# Designing a minibinder for the strand edge of LSm3

An exposed β-strand edge poses a mixed chemical problem. Its backbone needs hydrogen-bond partners, its greasy side chains need cover, and the charged groups around it need either water or a polar replacement. The site on the eukaryotic U6 snRNA-associated Sm-like protein LSm3 asks all of this of a 92-residue minibinder.

Target sequence: MAELRTIQLPIDLIKLALDEPVLVKLRGNRILKGKLHAYDEHLNMILGNVTESITSVSEDSSLTETKRNVDMLFVRGDGVILVSPSVAP

Starting binder: EYELDEDFAEMLIEVMKENGVKEGVITIEDDEDESLEELLEYLREFLELLQEEADKHGLHIEIFEARGYKDEEKKDYYYDIIFEIEEKEEEE

Predicted complex (target, then binder):
């Protein structure tokens, strides 16, 4: 299956993604895609127009993906694993 | 390392107003070195800062829901606080 192509942004370069779509990976197999409105040095973030995807393993070992949409999301930075630009065309 | 930032609470309110968004979510994950009591204190302090900032804009923070999600085997869990900003009705 095609792998997610993620380019991890160094902290010094996250500012280039302000007001742009980003992909944020959190613990728990949670992926957020949304517009980066704000962030700080601890990776606390405000994201808008967010699509959240959570992948879990079902009893039969199949993968289940749950999605939700959030208009505005504050994320505490200690759960952030990865921040990258969106892979939109 | 997690730390309260008054500027970030202000920024959240301003961004919500700027984008015409009334409903937001605060999400945090349990840190392995953080007790539940410490996590709840962080949330309480952040919500207090958020309410203080909302007051400056004539807004009220209404909490609709608090949810926890967990996977006991992996400790993959997080907490969501779903809130709304509303204009204050009758108070000045």

The binder's first strand pairs with the backbone of target M72, F74 and R76, while its first helix covers a patch around target A38, I46 and M72. Target arginines and aspartates line the rim.

Each mutant is compared with the parent, meaning the best design so far. All structures and outcomes here are model predictions, untested by experiment. Swaps are always in the binder, and target residues are labelled as such.

1. Carrying M16L/I28S, the binder is probably much weaker than the parent. In the parent, M16 rests against target M72 and I28 against target R76. Serine would remove much of the latter nonpolar contact, but the mutant cannot be placed reliably on the target, so the cause is uncertain.

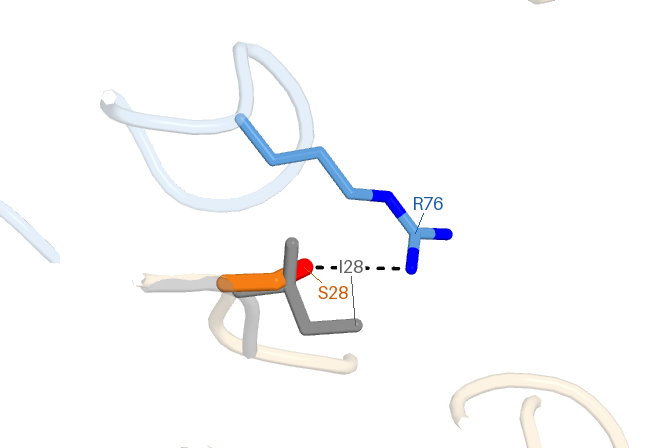
The I28S swap beside target R76, with the old side chain gray, the new one orange and target residues blue. Only one of the repeated predictions is pictured each time, with dashes for its possible hydrogen bonds; some don't hold up in repeat predictions, and the text doesn't count them.

2. The M11A/V15T/V25I variant is predicted to bind far worse. The parent's M11 covers target A38 and I46, V15 meets target H37 and M72, and V25 lies against target V70 and L73. A less greasy helix face could be responsible, though there is no dependable pose to check.

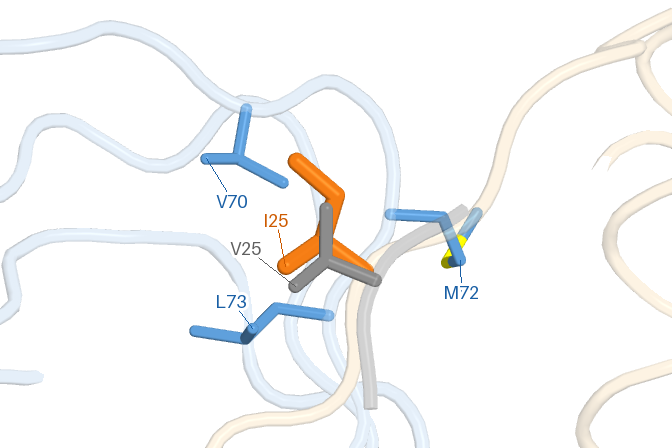
V25I with target V70, M72 and L73, the mutant laid onto the parent's pose.

3. Computationally, the binder carrying F8Q/E23K/D71N binds more favorably and becomes the parent. Q8 trades phenylalanine's broad contact for a hydrogen bond to target D40, while still touching target F74. An amide may suit this acidic rim better than a ring. K23 and N71 only graze the target, but their contributions cannot be separated out.

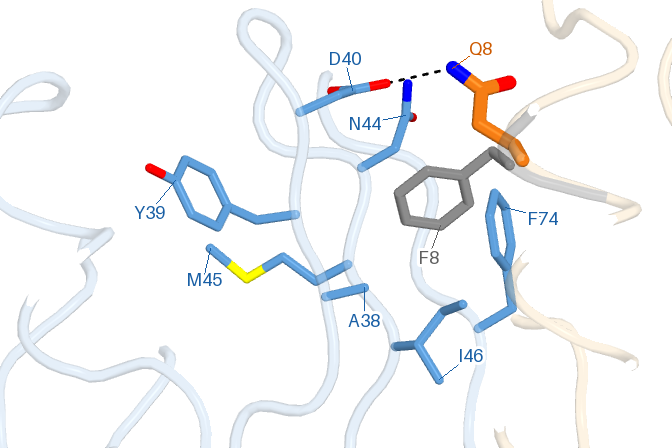
F8Q among target residues including D40, N44, I46 and F74.

4. With D31A/E72L/E73L, the binder is probably stronger, and these swaps are kept. A31 settles against target D78, where an acid would risk repulsion, and binder D30 and D76 gain salt bridges to target R27. Neither leucine makes steady contact in this model, so any help from them may be indirect.

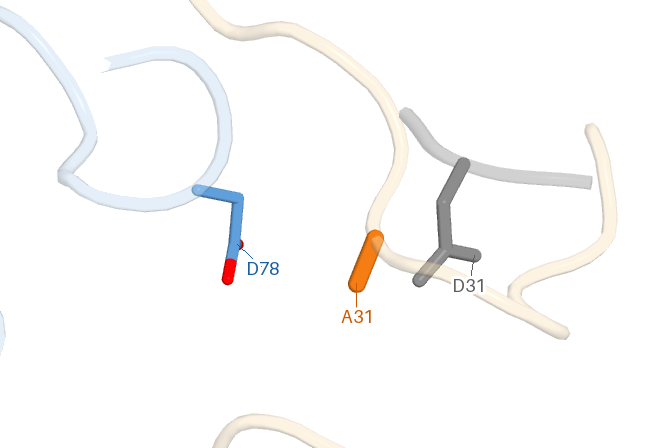
D31A beside target D78, the old binder laid onto the new pose.

5. The E29T/K74T variant is predicted to bind better and takes over as parent. T29 gives up salt bridges to target R27 and R30 but hydrogen-bonds to the latter. T74 reaches target G28 and N29, where lysine had no steady contact, and binder N71 gains hydrogen bonds to target G28, T55 and S56. The loop seems to form a second foothold.

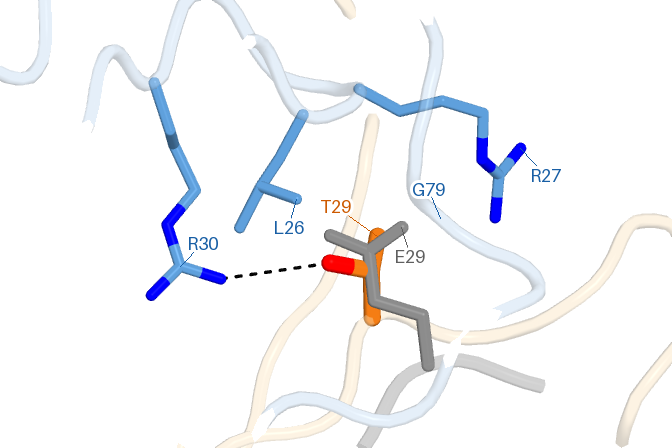
E29T with target L26, R27, R30 and G79.

6. In the computation, I28L/A31E/L72I binds less favorably than the parent. L28 preserves the contact with target R76, but E31 puts a negative charge back beside target D78, a plausible penalty. I72 has no steady contact, and the hydrogen bonds from T29 to target R30 and from N71 to target S56 disappear.

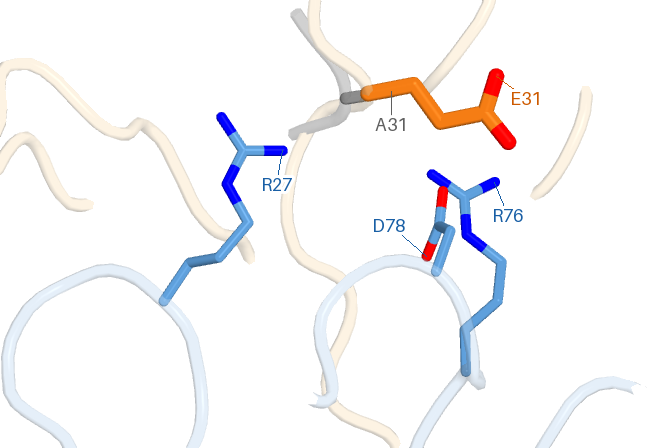
A31E with target R27, R76 and D78.

7. Carrying T27S/N71R/L72K, the binder is probably weaker. S27 retains the hydrogen bond to target R30 but loses threonine's contact with target L73 and V75. R71 forfeits asparagine's hydrogen bonds and brings positive charge near target R30, which may unsettle the neighboring loop. K72 finds no partner.

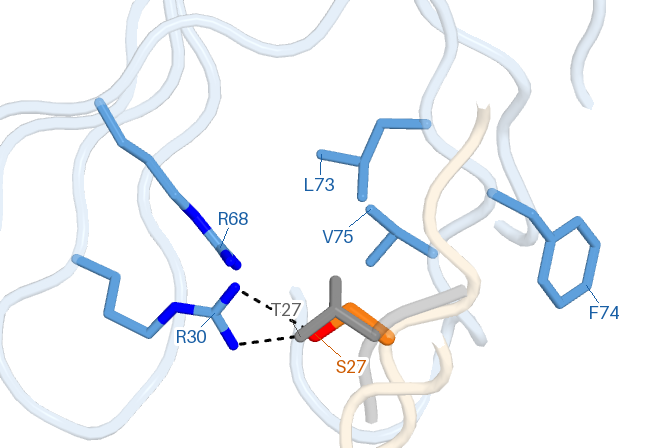
T27S with target R30, R68, L73, F74 and V75.

8. The T27W/D76Q/D80Q variant is expected to bind worse. Tryptophan spreads over target L26, R30, V75 and G79 but drops threonine's side-chain hydrogen bond. The glutamines replace salt bridges to target R27 and R68 with neutral hydrogen bonds. The added bulk apparently does not make up for poorer pairing with the arginines.

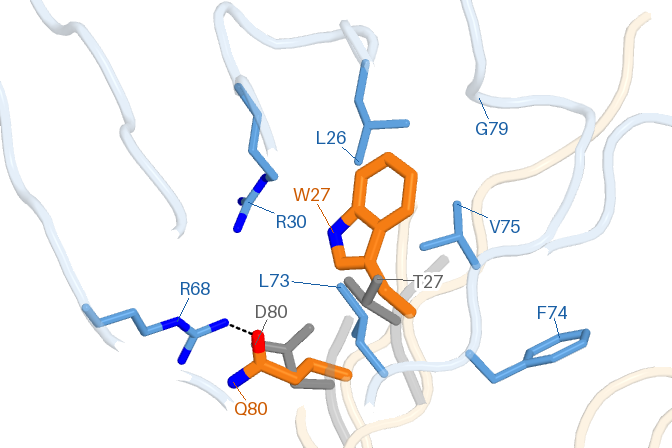
T27W and D80Q with target residues including L26, R30, R68 and V75.

9. Computationally, the binder carrying F46I/L73I/D76G compares very unfavorably with the parent. I46 no longer reaches target F74, I73 loses target V57, and G76 abandons aspartate's hold on target R27 and G28. Both the nonpolar center and the polar rim lose contacts, which may explain the size of the drop.

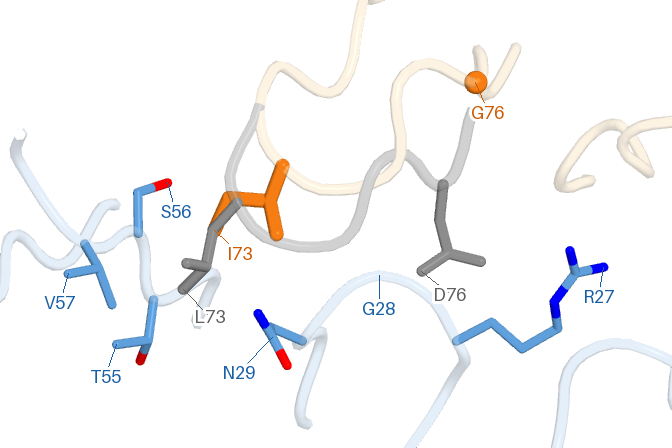
L73I and D76G with target residues including R27, G28, S56 and V57.

10. With F46I/T74I, the binder is probably far weaker. Position 46 again loses target F74, suggesting that isoleucine lacks the reach of the aromatic ring. I74 only brushes target G28, where threonine sat against target G28 and N29, and nearby binder residues let go of target S56. Either swap could be costly.

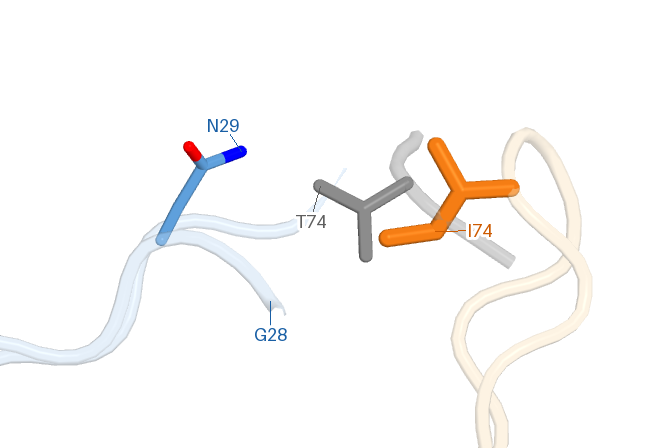
T74I beside target G28 and N29.

11. The I26V/E34L/L73E variant is predicted to bind much worse. V26 still touches target F74, but L34 cannot form glutamate's salt bridge to target R76. E73 loses leucine's snug contact with target S56 and V57, perhaps because a carboxylate prefers to stay in water.

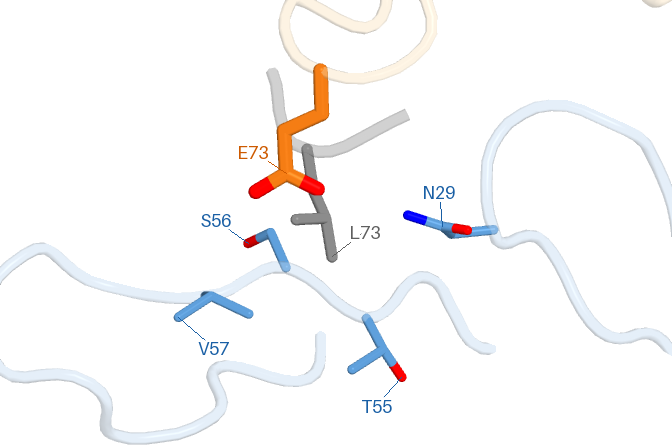
L73E with target N29, T55, S56 and V57.

12. As modelled, M11F/T27S/T74V binds less favorably. F11 covers the same target residues as methionine, and S27 again sheds nonpolar contact. Valine has threonine's shape without its hydroxyl, yet V74 only skims target G28, and binder D76 loses its hydrogen bond there. This suggests that the loop benefits from a small polar residue.

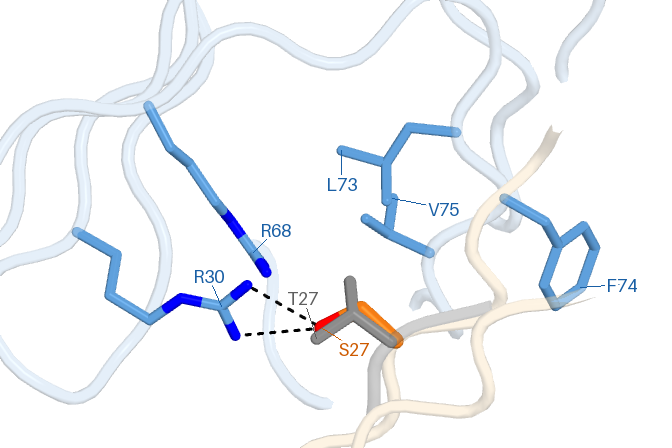
T27S near target R30, R68, L73, F74 and V75.

13. Carrying T27D/T74Q, the binder is probably weaker than the parent. D27 gains salt bridges to target R30 and R68 but sits near the like charge of target E52. Q74 keeps target G28 and loses target N29, while binder N71 loses its hydrogen bonds. Those costs may outweigh the new charge pairs.

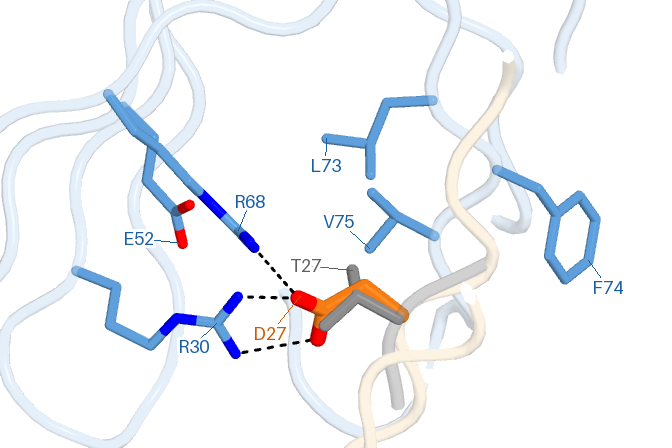
T27D among target residues including R30, E52 and R68.

14. The Y2P/T27S/I82H variant is predicted to bind better and becomes the parent. P2 loses tyrosine's contact with target D78, H82 barely reaches target R68, and S27 keeps hydrogen bonds to target R30 and F74 while losing the one to target R76. Binder I28 gains target F74, but the contacts do not readily explain the improvement. T27S also appeared in two losing mutants, so it earns no individual credit.

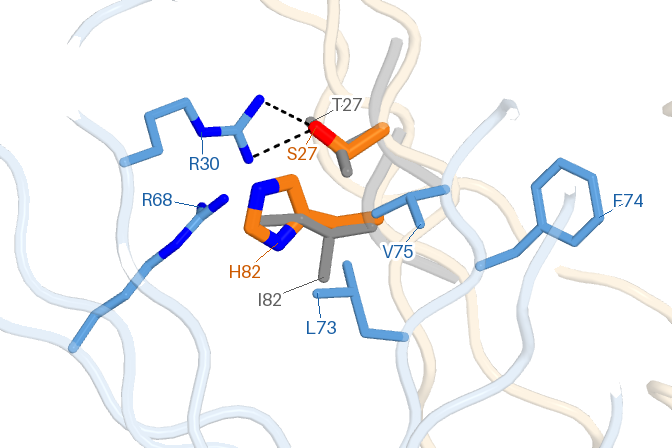
T27S and I82H with target R30, R68, L73, F74 and V75.

15. Computationally, the binder carrying Q8F/Y42D/L72A binds less favorably. D42 turns a contact with target R76 into a salt bridge, and A72 keeps the backbone hydrogen bond to target S56. F8 regains broad contact but sacrifices the hydrogen bond to target D40. This agrees with mutant 3 in suggesting a preference for glutamine, though neither isolates it.

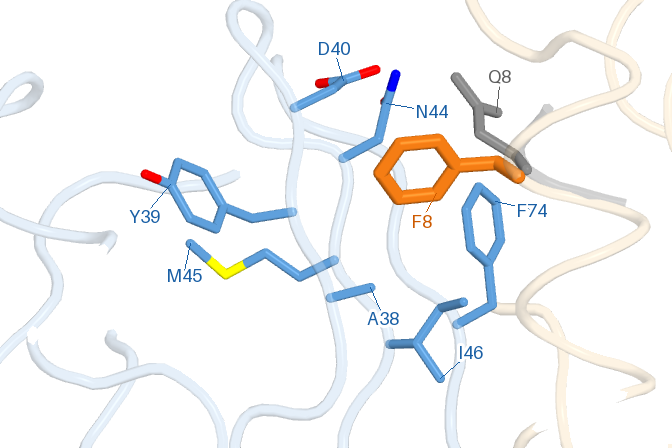
Q8F among target residues including Y39, D40, N44, I46 and F74.

16. With L12E/V15A/L73I, the binder is probably weaker. All three positions keep their target neighbors, but E12 presses a charge against nonpolar target I46, and A15 offers less surface to target H37 and M72. The helix may sit less well, since Q8 also loses its bond to target D40 and M11 slips off target I46.

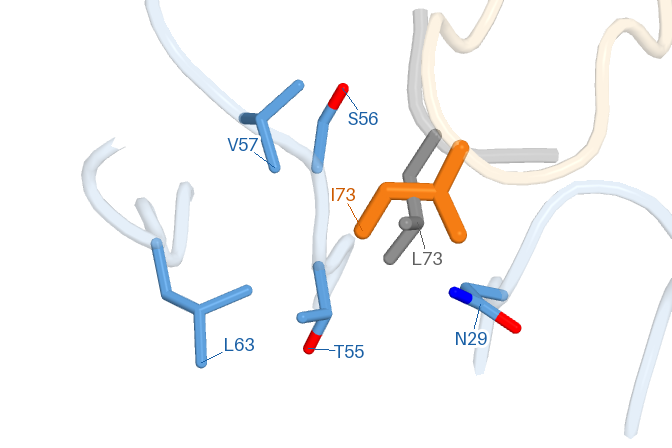
L73I with target N29, T55, S56, V57 and L63.

17. The V25I/D30Q/Y42E variant is expected to bind better and is carried forward. I25 preserves the strand pairing and offers a larger side chain to target V70 and L73. Q30 gives up a salt bridge to target R27, while E42 forms one with target R76, which tyrosine had only leaned against. Binder L4 also gains target F74 and R76. Mutant 15 made similar gains around that arginine and still lost, so context seems to matter.

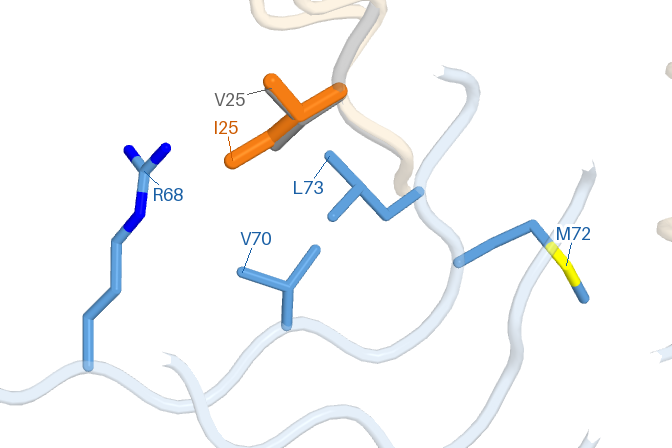
V25I with target R68, V70, M72 and L73.

18. In the computation, Q8K/S27Y/E34D binds far less favorably. K8 forms a salt bridge with target D40, and Y27 makes extensive contact, including hydrogen bonds to target R30, E52 and R68. However, the shorter D34 loses target R76, and binder N71 and L72 release target S56. The large ring may gain its contacts at the loop's expense.

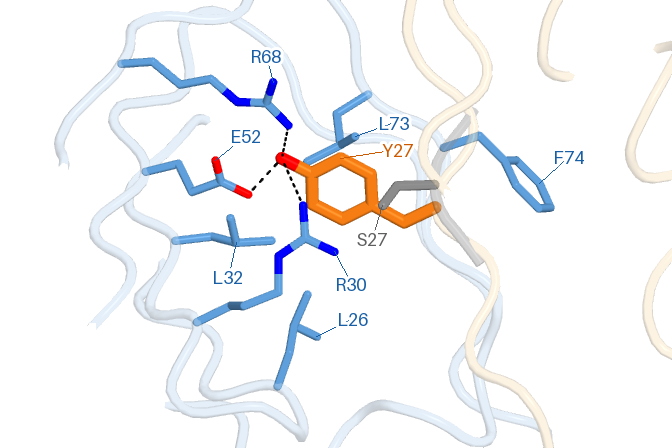
S27Y among target residues including L26, R30, L32, E52 and R68.

19. Carrying D76E/Y78I, the binder is probably much weaker. E76 keeps aspartate's charge and its hydrogen bond to target G28, yet loses the salt bridge to target R27. I78 still touches target R30 but lacks tyrosine's contact with target I54. Side-chain length and shape appear to matter on this strand.

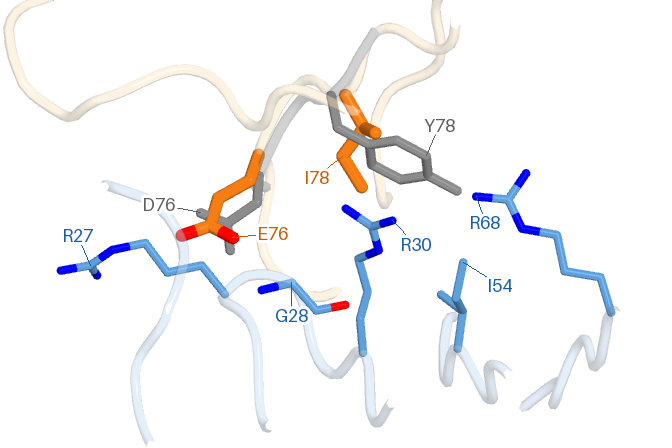
D76E and Y78I with target R27, G28, R30, I54 and R68.

The best design is mutant 17, which accumulates the swaps from mutants 3, 4, 5, 14 and 17 and is predicted to bind far better than the starting binder.

Final binder: EPELDEDQAEMLIEVMKENGVKKGIISITQAEDESLEELLEELREFLELLQEEADKHGLHIEIFEARGYKNLLTKDYYYDIHFEIEEKEEEE

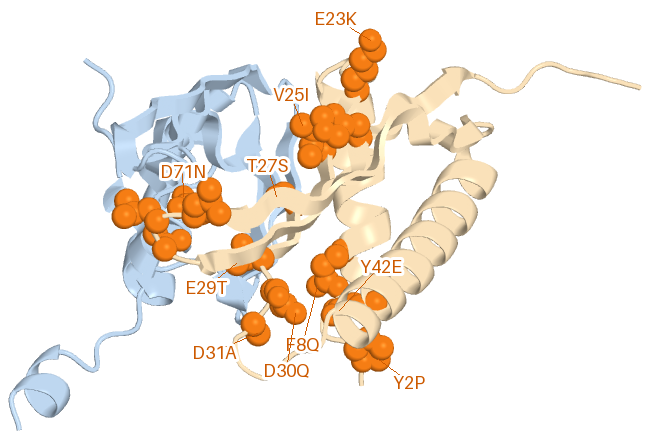
The final complex, with the target pale blue, the binder pale orange and side chains that differ from the start as orange spheres.

What does LSm3 want from a binder? Because the swaps came in groups, preferences at single positions are inferences. The predictions favor a strand paired with target M72 and F74, with nonpolar residues at binder positions 25, 26 and 28 and a small hydroxyl side chain, serine or threonine, at 27. Beside that strand, binder M11, L12, V15 and M16 cover the greasy patch, and aromatic F46 reaches target F74.

At the rim, the predictions favor well-placed polar partners: Q8 for target D40, E34 and E42 for target R76, D76 for target R27, and D80 for target R68. A second foothold uses the binder's N71 amide, L73 and T74 against target G28, N29 and T55 through V57, with binder Y78 alongside.

The models argue against acids at binder positions 12, 31 and 73, large rings or aspartate at 27, and changes to the length or charge of E34 and D76. Extra local contacts are a poor guide when they come with a loosened hold on target S56.